A patch of exposed aliphatic side chains poses an awkward problem for a binder. It offers nonpolar surface to bury, but such contacts have little directionality, and any polar group covered along with them gives up its hydrogen bonds to water. The site considered here, on a PKD domain-containing protein from an unclassified Gemmatimonadota bacterium, is of this kind: its loops and strand ends are rich in leucine, isoleucine and threonine. The binder is a helical miniprotein of 73 residues. All structures and binding effects described here are predicted by computation, and none has been measured in the laboratory.

The target sequence is: MTDNQGATNSTSKSVTVNRPPTVNAGPDETVVLGLLYTLSWSFADPDNDAPWSYTIDWGDGSSSTGTKSSQGTFTAGHTYTGILTTRTIRVTVTDSHGASGSDTKVVTLIL

The starting binder is: SSEEYRELVRRSFLSSVREAFEDPAARRRAINLAREKPGLFRRLRRRLLAIFADDPEMRRRIDDYFDEIAAEA

The two are predicted to dock like this:
Amino acid sequence: MTDNQGATNSTSKSVTVNRPPTVNAGPDETVVLGLLYTLSWSFADPDNDAPWSYTIDWGDGSSSTGTKSSQGTFTAGHTYTGILTTRTIRVTVTDSHGASGSDTKVVTLIL
Amino acid sequence: SSEEYRELVRRSFLSSVREAFEDPAARRRAINLAREKPGLFRRLRRRLLAIFADDPEMRRRIDDYFDEIAAEA
Repeated sequence: MTDNQGATNSTSKSVTVNRPPTVNAGPDETVVLGLLYTLSWSFADPDNDAPWSYTIDWGDGSSSTGTKSSQGTFTAGHTYTGILTTRTIRVTVTDSHGASGSDTKVVTLIL
Repeated sequence: SSEEYRELVRRSFLSSVREAFEDPAARRRAINLAREKPGLFRRLRRRLLAIFADDPEMRRRIDDYFDEIAAEA
């Protein structure tokens, strides 16, 4: 006789599924005037777990950090002084539960 | 003041210009720019010369660099 005793104390444990934010750093671009660069970026959070913290790594050794109380589209200004070179920007967003998403873009600096 | 702004811009770009003059990847990008977007290449040259308007030695280095690039393109 086979009964279910081998699996009897097996219970499903509910796990709160917290999905990380989805981040969009924008498309790669060639920037003519890096001294007055403006990044357009966005994030969305399937679970709307406000507030969020963010980090923008500018790819030149500097970064910007802060918090957002709503998801959506944002801008951030930065001064680049590299010419004829590339920088990789990484934007990271962390929700109130500690789950993080990120995205990168490459900017080619002409001036 | 406009003088303070110009000096800030000049200092911000001085090391970057020197690095670009030494960087083979930057040189390749400049050649490609001259070939594919010559208007932007001329604009870049003009803006660098303007940043260093009060520095005759740097203006000469910029002109020499851009003349070399144009000849190679």

Each mutant is built on, and compared with, the best design so far, called the template. Changes are always in the binder, and residues belong to the binder unless assigned to the target.

In the starting design, Ser16 of helix 1 hydrogen-bonds to the backbone of target Thr81, and Leu33 of helix 2 rests against target Ile110. The mutant S16Y/L33S alters both, and computed binding goes down sharply. No reliable arrangement of the complex emerges, so the new contacts are unknown. Crowding by the tyrosine and the loss of nonpolar surface at position 33 are both plausible causes.

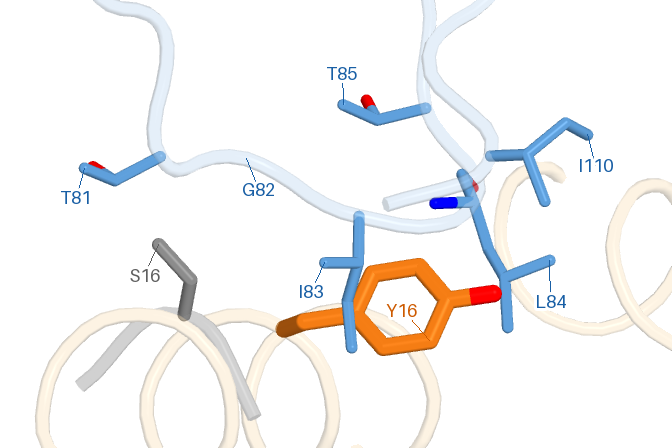
S16Y laid onto the template's pose near target Thr81, Gly82 and Ile83, with the old side chain gray, the new one orange and target residues blue. The close-ups each come from a single predicted structure, whose polar contacts are dashed; only those that persist from model to model count as bonds in the text.

A30F/L44M/R47F replaces Ala30, which touches target Leu84, and two residues of helix 3: Leu44, which meets target Leu84, Ile110 and Leu111, and Arg47, which lies along target Leu111. The combination is predicted to be damaging. The binder cannot be placed with confidence, which suggests that adding hydrophobic bulk is not enough, even against so nonpolar a surface.

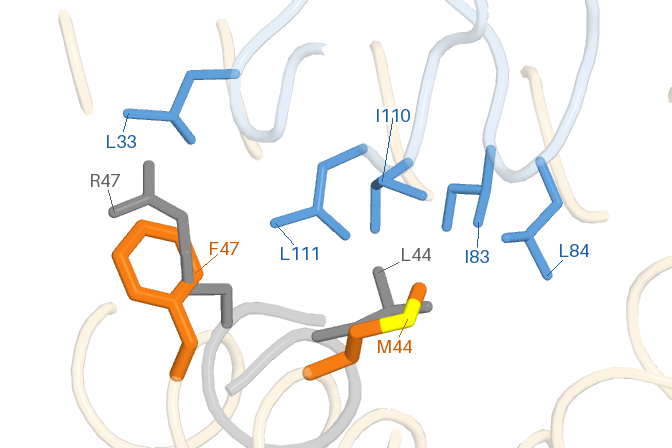
L44M and R47F with target Leu84, Ile110 and Leu111.

The mutant L33I/R47K makes conservative changes to the leucine against target Ile110 and the arginine against target Leu111. Computed binding goes down. Although both side chains keep their chemical class, the binding mode becomes uncertain, and there are no contacts from which to explain the loss.

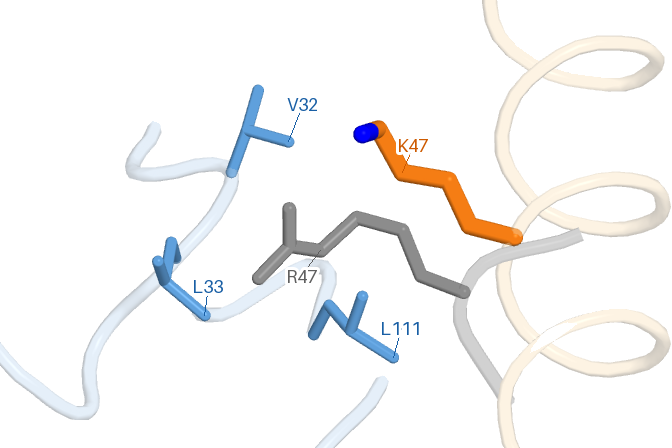
R47K with target Val32, Leu33 and Leu111.

In A26M/L44I/L48N, the residues replaced are Ala26, next to target Leu84; Leu44, against target Leu84, Ile110 and Leu111; and Leu48, also against target Leu111. The set is predicted to be damaging, and its pose is unresolved. Asparagine may be a poor cover for the target leucine, but its effect cannot be separated from the other two.

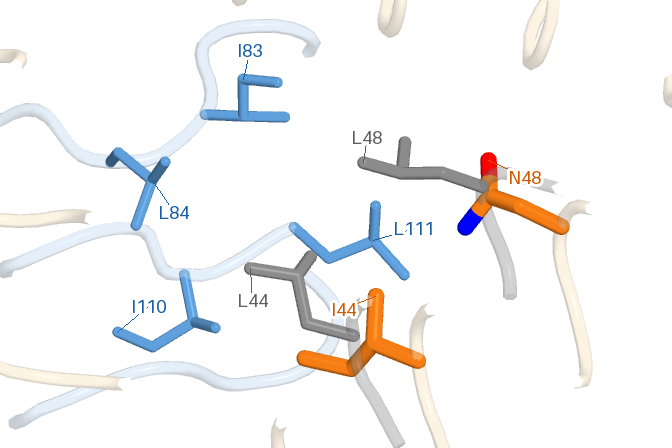
L44I and L48N laid onto the template's pose beside target Ile83, Leu84, Ile110 and Leu111.

L44Q/R47K exchanges the leucine that touches target Leu84, Ile110 and Leu111 together with the arginine beside target Leu111. Computed binding goes up by a wide margin, and this mutant becomes the template. Gln44 and Lys47 keep the nonpolar contacts of their predecessors, and each adds a hydrogen bond to the backbone of target Leu111. The binder also settles in a different position. Leu8 and Ser12 reach target Leu33, Ser12 leaves target Thr81, and Phe13 trades target Leu35 and Ile83 for Leu84.

Target Leu111 ends the modelled chain, leaving its backbone oxygens accessible. Side chains with a methylene stem and a donor at the tip can plausibly serve both its nonpolar and polar parts. Lys47 also appeared in the unfavorable L33I/R47K, which points to Gln44 or to the pairing, although neither change is tested alone.

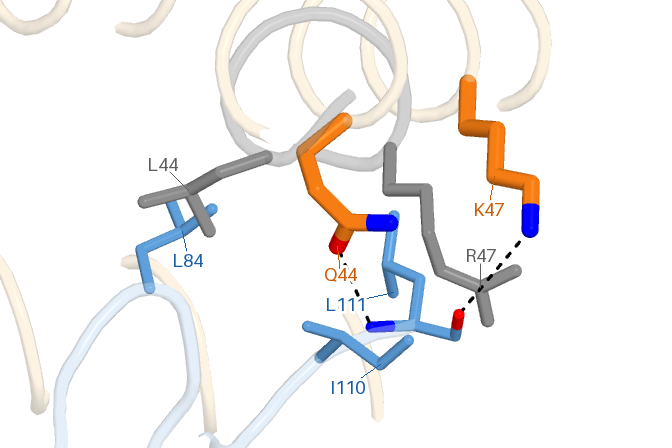
L44Q and R47K with target Leu84, Ile110 and Leu111, the old binder laid onto the new pose.

In this template, Glu19 forms a salt bridge with target Arg87, Arg29 hydrogen-bonds to the backbone of target Thr86 while lying near the like charge of that same arginine, and Ala30 grazes target Leu84. E19I/R29A/A30V is predicted to be severely damaging, with no dependable model of the complex. Any relief of charge repulsion is presumably outweighed by the loss of the polar links, by a branched residue at position 30, or by both.

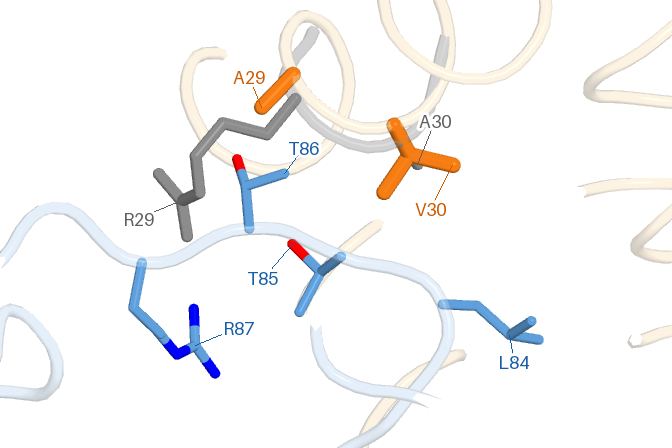
R29A and A30V laid onto the template's pose near target Leu84, Thr85, Thr86 and Arg87.

F21D/L33I/Y65F changes Phe21, which has no consistent contact with the target; Leu33, now against target Leu84, Thr85 and Thr108; and Tyr65 of helix 4, which only brushes target Leu84. The mutant is predicted to be advantageous, and all three changes pass into the template. Phe65 now sits against target Leu84, Ile33 keeps target Leu84 and Thr85, and Asp21 stays out of the interface. Phe13 and Ser16 gain contact with target Ile83, and Arg29 hydrogen-bonds to target Thr85, while Phe13 and Gln44 release target Leu84 and Ser12 releases target Leu33.

Removing the tyrosine hydroxyl may let the ring approach the leucine without burying a polar group, though the credit cannot be divided. L33I belonged to a losing mutant on the starting design, so its value may depend on its surroundings.

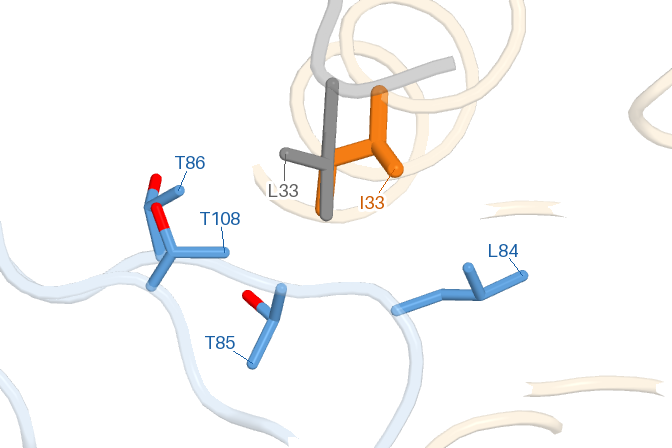
L33I with target Leu84, Thr85, Thr86 and Thr108.

The mutant A30K/K37Y/L48M replaces the alanine at the edge of target Leu84, a loop lysine that hydrogen-bonds to target Thr108, and the leucine covering target Ile83 and Leu111. Computed binding goes down steeply. Met48 preserves the leucine's contacts, and Lys30 even bonds to the backbone of target Ile83 and Leu84, but Tyr37 finds no lasting partner. Ser12 picks up target Thr81 and Gly82, whereas Ser16 stops packing against target Ile83 and Arg29 loses its bonds to target Thr85 and Thr86. The new interactions seem a poor exchange for the bonds to the threonines.

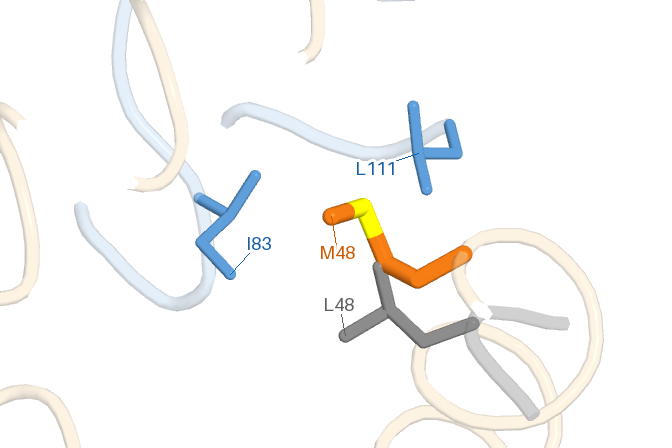
L48M with target Ile83 and Leu111.

Tyr5 lightly touches target Leu33 and Leu111, Ala30 skims target Leu84, and Ile33 lies over target Leu84 and Thr85. Changing them in Y5F/A30L/I33L is predicted to be strongly damaging, and leaves the binder's position in doubt. Every enlargement of Ala30 so far has accompanied a loss, hinting at limited room, although the return to leucine at position 33 may contribute.

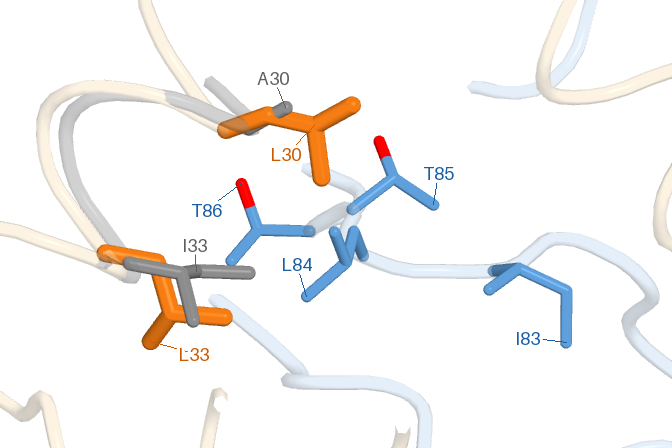
I33L and A30L laid onto the template's pose beside target Ile83, Leu84, Thr85 and Thr86.

S12R/S16Y/Q44M alters Ser12, at the fringe of target Leu33 and Thr81 to Ile83; Ser16, which touches target Ile83 and bonds to its backbone; and Gln44, which lies against target Ile110 and bonds to the backbone of target Leu111. Computed binding goes down substantially, and no trustworthy complex is obtained. Methionine cannot donate the glutamine's hydrogen bond, and the two large residues may hold helix 1 away from the target loop.

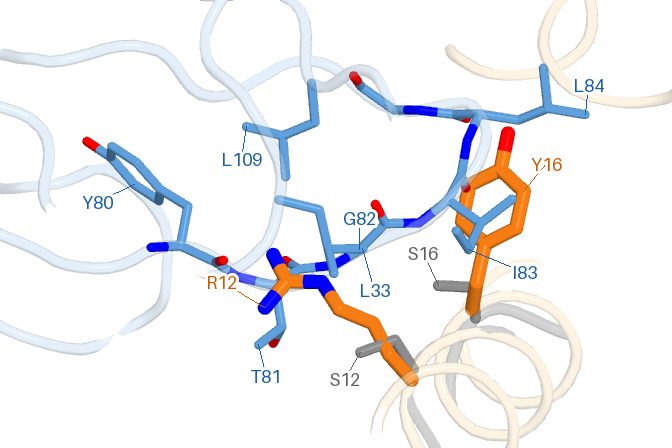
S12R and S16Y laid onto the template's pose near target Leu33, Thr81, Gly82 and Ile83.

Y5F/S16D/I51V combines a change to the serine at target Ile83 with changes to Tyr5 and Ile51, both in glancing contact with target Leu111. It is predicted to be damaging. Phe5 sits more firmly against target Leu111, and Val51 remains marginal. Asp16 touches target Gly82 and bonds to the backbone of target Ile83 and Leu84, and Gln44 also reaches the target Ile83 backbone, but Phe65 loses target Leu84. That loss and the cost of desolvating a carboxylate may outweigh the added bonds.

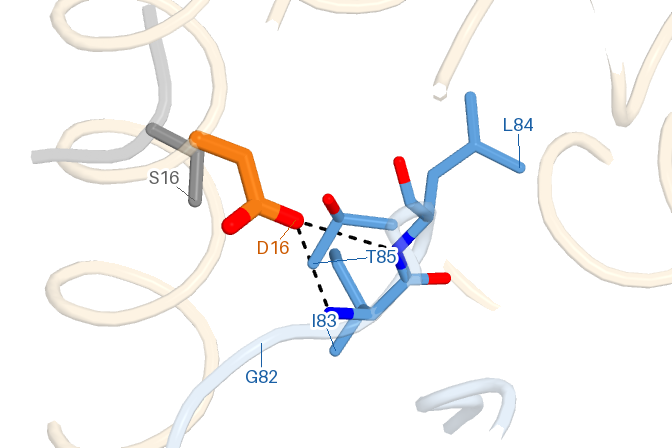
S16D with target Gly82, Ile83, Leu84 and Thr85.

In Y5F/I33F, phenylalanines replace the tyrosine on the margin of target Leu33 and Leu111 and the isoleucine on target Leu84 and Thr85. Computed binding goes down. Phe5 only grazes target Leu111. Phe33 keeps target Leu84 and extends to target Thr108 and Ile110, but gives up target Thr85, while Leu48 separates from target Ile83. The larger ring may gain its reach at the expense of fit elsewhere.

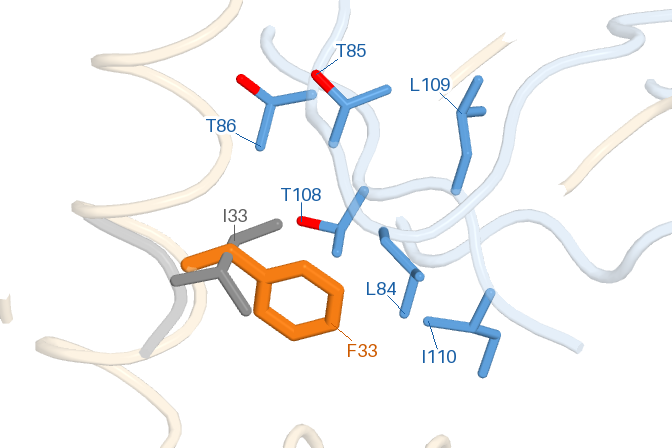
I33F with target Leu84, Thr85, Thr108 and Ile110.

E4A/F65Y changes Glu4, which has no regular partner on the target, and Phe65, which contacts target Leu84. The pair is predicted to be highly damaging. Neither new residue holds a contact with the target. Phe13, Ser16 and Leu48 all lose their packing against target Ile83, despite gains by Ser12 at target Leu33 and Ile83 and by Gln44 at target Leu84. Since position 4 lies outside the interface, the restored hydroxyl is the likelier cause, in keeping with the earlier gain that accompanied Y65F.

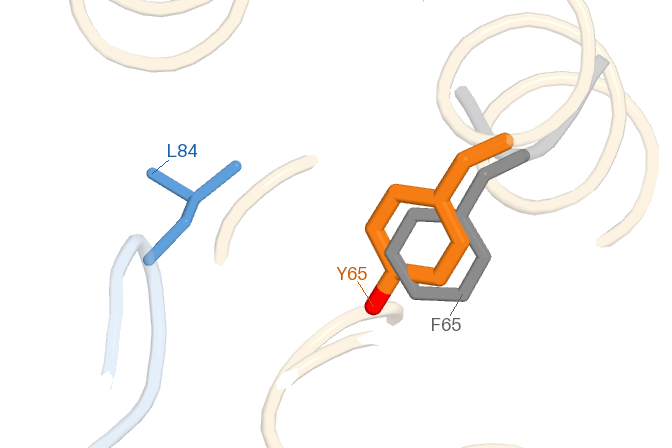
F65Y with target Leu84.

The mutant S16N/L48N/F65W replaces Ser16 at target Ile83, Leu48 at target Ile83 and Leu111, and Phe65 at target Leu84. Computed binding goes down markedly. Asn16 reproduces the serine's contacts, but Asn48 retains only target Leu111, and Trp65 merely brushes target Ile83 and Leu84. The bond from Lys37 to target Thr108 disappears. New contacts of Leu8, Ser12 and Gln44, with target Gly34, Gly82 and Leu84 respectively, apparently cannot make up for this and for the poorer hydrophobic cover of the loop.

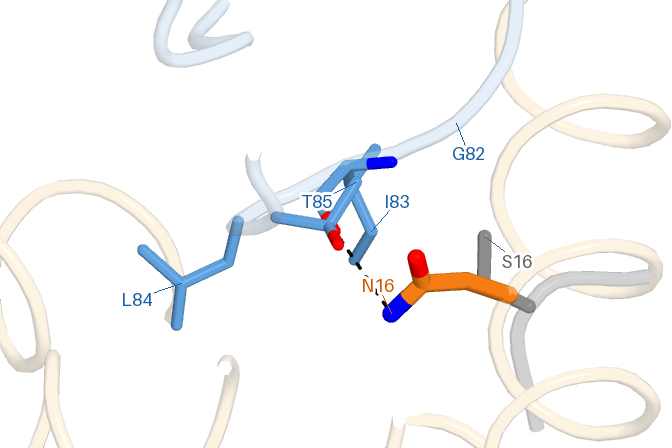
S16N with target Gly82, Ile83, Leu84 and Thr85.

Phe41 and Phe65 both lie against target Leu84, while Ser12 borders target Leu33 and Thr81 to Ile83. S12W/F41I/F65W is predicted to be very damaging. The resulting model is too uncertain to assign contacts, but reshaping both aromatic partners of the leucine could spoil its pocket, and tryptophan may be too large for position 12.

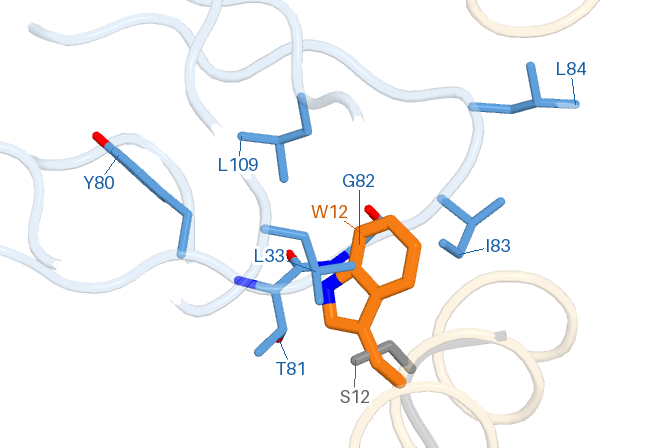
S12W laid onto the template's pose near target Leu33, Thr81, Gly82 and Ile83.

Y5I/A30F/Q44L changes the peripheral tyrosine near target Leu33 and Leu111, the alanine near target Leu84, and the glutamine that touches target Ile110 and bonds to target Leu111. Computed binding goes down heavily, without a well-defined pose. Leucine lacks a side-chain donor, as do the methionine and isoleucine tried at position 44, which is consistent with a role for the glutamine's amide. Phe30 offers a second possible explanation.

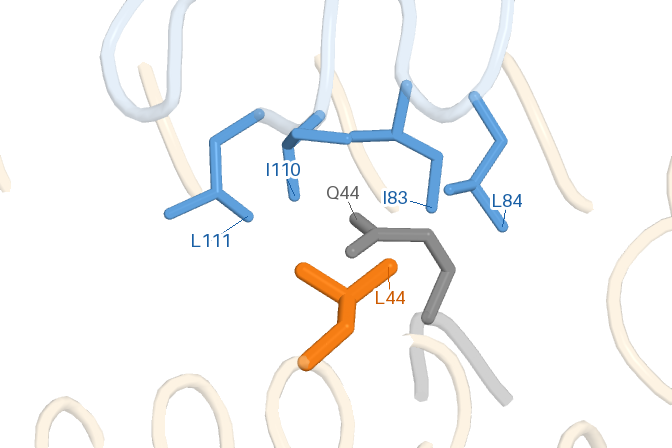
Q44L with target Ile83, Leu84, Ile110 and Leu111.

Y5R/L8F concerns the start of helix 1, where Leu8 meets target Leu33 and Tyr5 lightly touches target Leu33 and Leu111. The mutant is predicted to be damaging. Arg5 makes no persistent contact, whereas Phe8 spreads over target Leu33, Gly34 and Thr81. Ser12 gains target Ile83 as Phe13 loses it, so the larger ring may displace the helix and sacrifice a more useful contact.

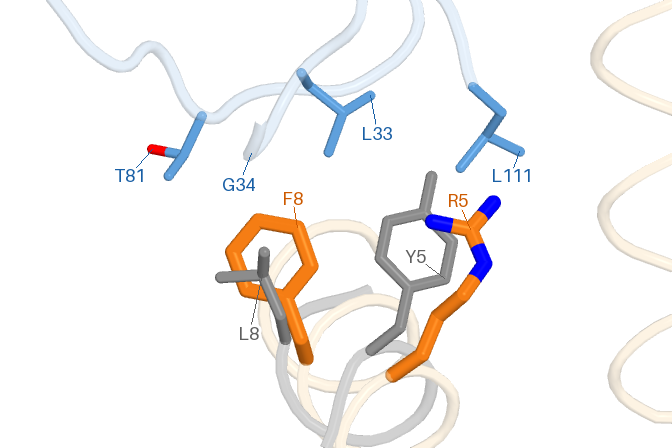
L8F and Y5R with target Leu33, Gly34, Thr81 and Leu111.

In S16Y/I33N, the residues changed are the serine bonded to target Ile83 and the isoleucine covering target Leu84 and Thr85. Computed binding goes down greatly, and the binder has no convincing placement. As with S16Y/L33S, a bulky residue beside the loop backbone comes together with a polar residue at a hydrophobic contact, and either could be responsible.

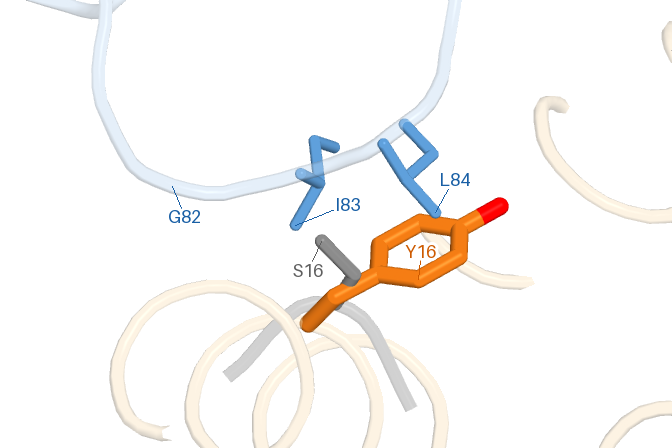
S16Y with target Gly82, Ile83 and Leu84.

L40A/F41N replaces neighbors in helix 3 that rest on target Ile110 and Leu84, respectively. It is predicted to be severely damaging. Neither new side chain maintains contact with the target, and the binder moves, losing the packing of Ser16 against target Ile83 and the bond from Lys37 to target Thr108. The two large nonpolar residues probably help to seat the rest of the interface.

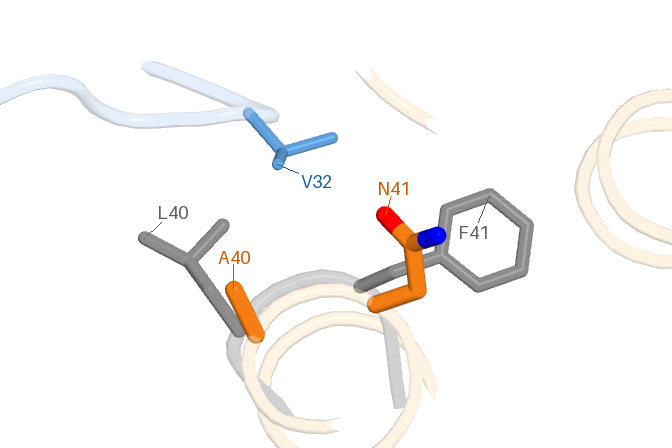
L40A and F41N with target Val32, the old binder laid onto the new pose.

The best design overall is therefore the template carrying F21D/L33I/L44Q/R47K/Y65F. Its computed binding is far better than that of the starting design, and its interface is predicted with confidence.

Its sequence is: SSEEYRELVRRSFLSSVREADEDPAARRRAINIAREKPGLFRRQRRKLLAIFADDPEMRRRIDDFFDEIAAEA

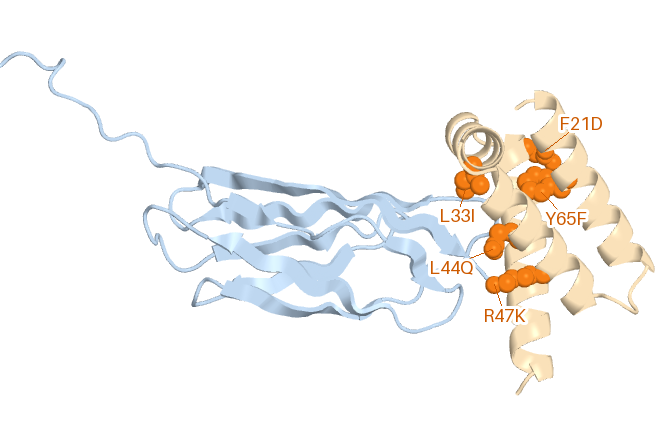
The final complex, with the target pale blue, the binder pale orange and the side chains that differ from the start shown as orange spheres.

The predictions favor a fitted hydrophobic enclosure for target Ile83 and Leu84. Phe13 and Leu48 cover the isoleucine, while Ile33, Phe41, Phe65 and Phe66 surround the leucine. Position 65 does best with phenylalanine, and position 33 with a compact, branched aliphatic residue. Leu8, Val9 and Leu40 extend the nonpolar surface to target Leu33, Leu111 and Ile110, respectively.

They also favor hydrogen-bond donors around this enclosure: Gln44 and Lys47 for the backbone of target Leu111, a small serine at position 16 for the backbone of target Ile83, Arg29 for target Thr85 and Thr86, and Lys37 for target Thr108. The bonds to target Leu111 may depend on the chain ending there, and could differ in a longer protein.

The changes to avoid, on these predictions, are added bulk at positions 12, 16 and 30, purely nonpolar residues at 44, small or polar residues at 33, 40, 41 and 48, and tyrosine or tryptophan at 65. These preferences are inferred from changes made in combination. Taken together, they suggest that extra contacts are worth little here if they disturb the packing around the target loop or the hydrogen bonds at its edges.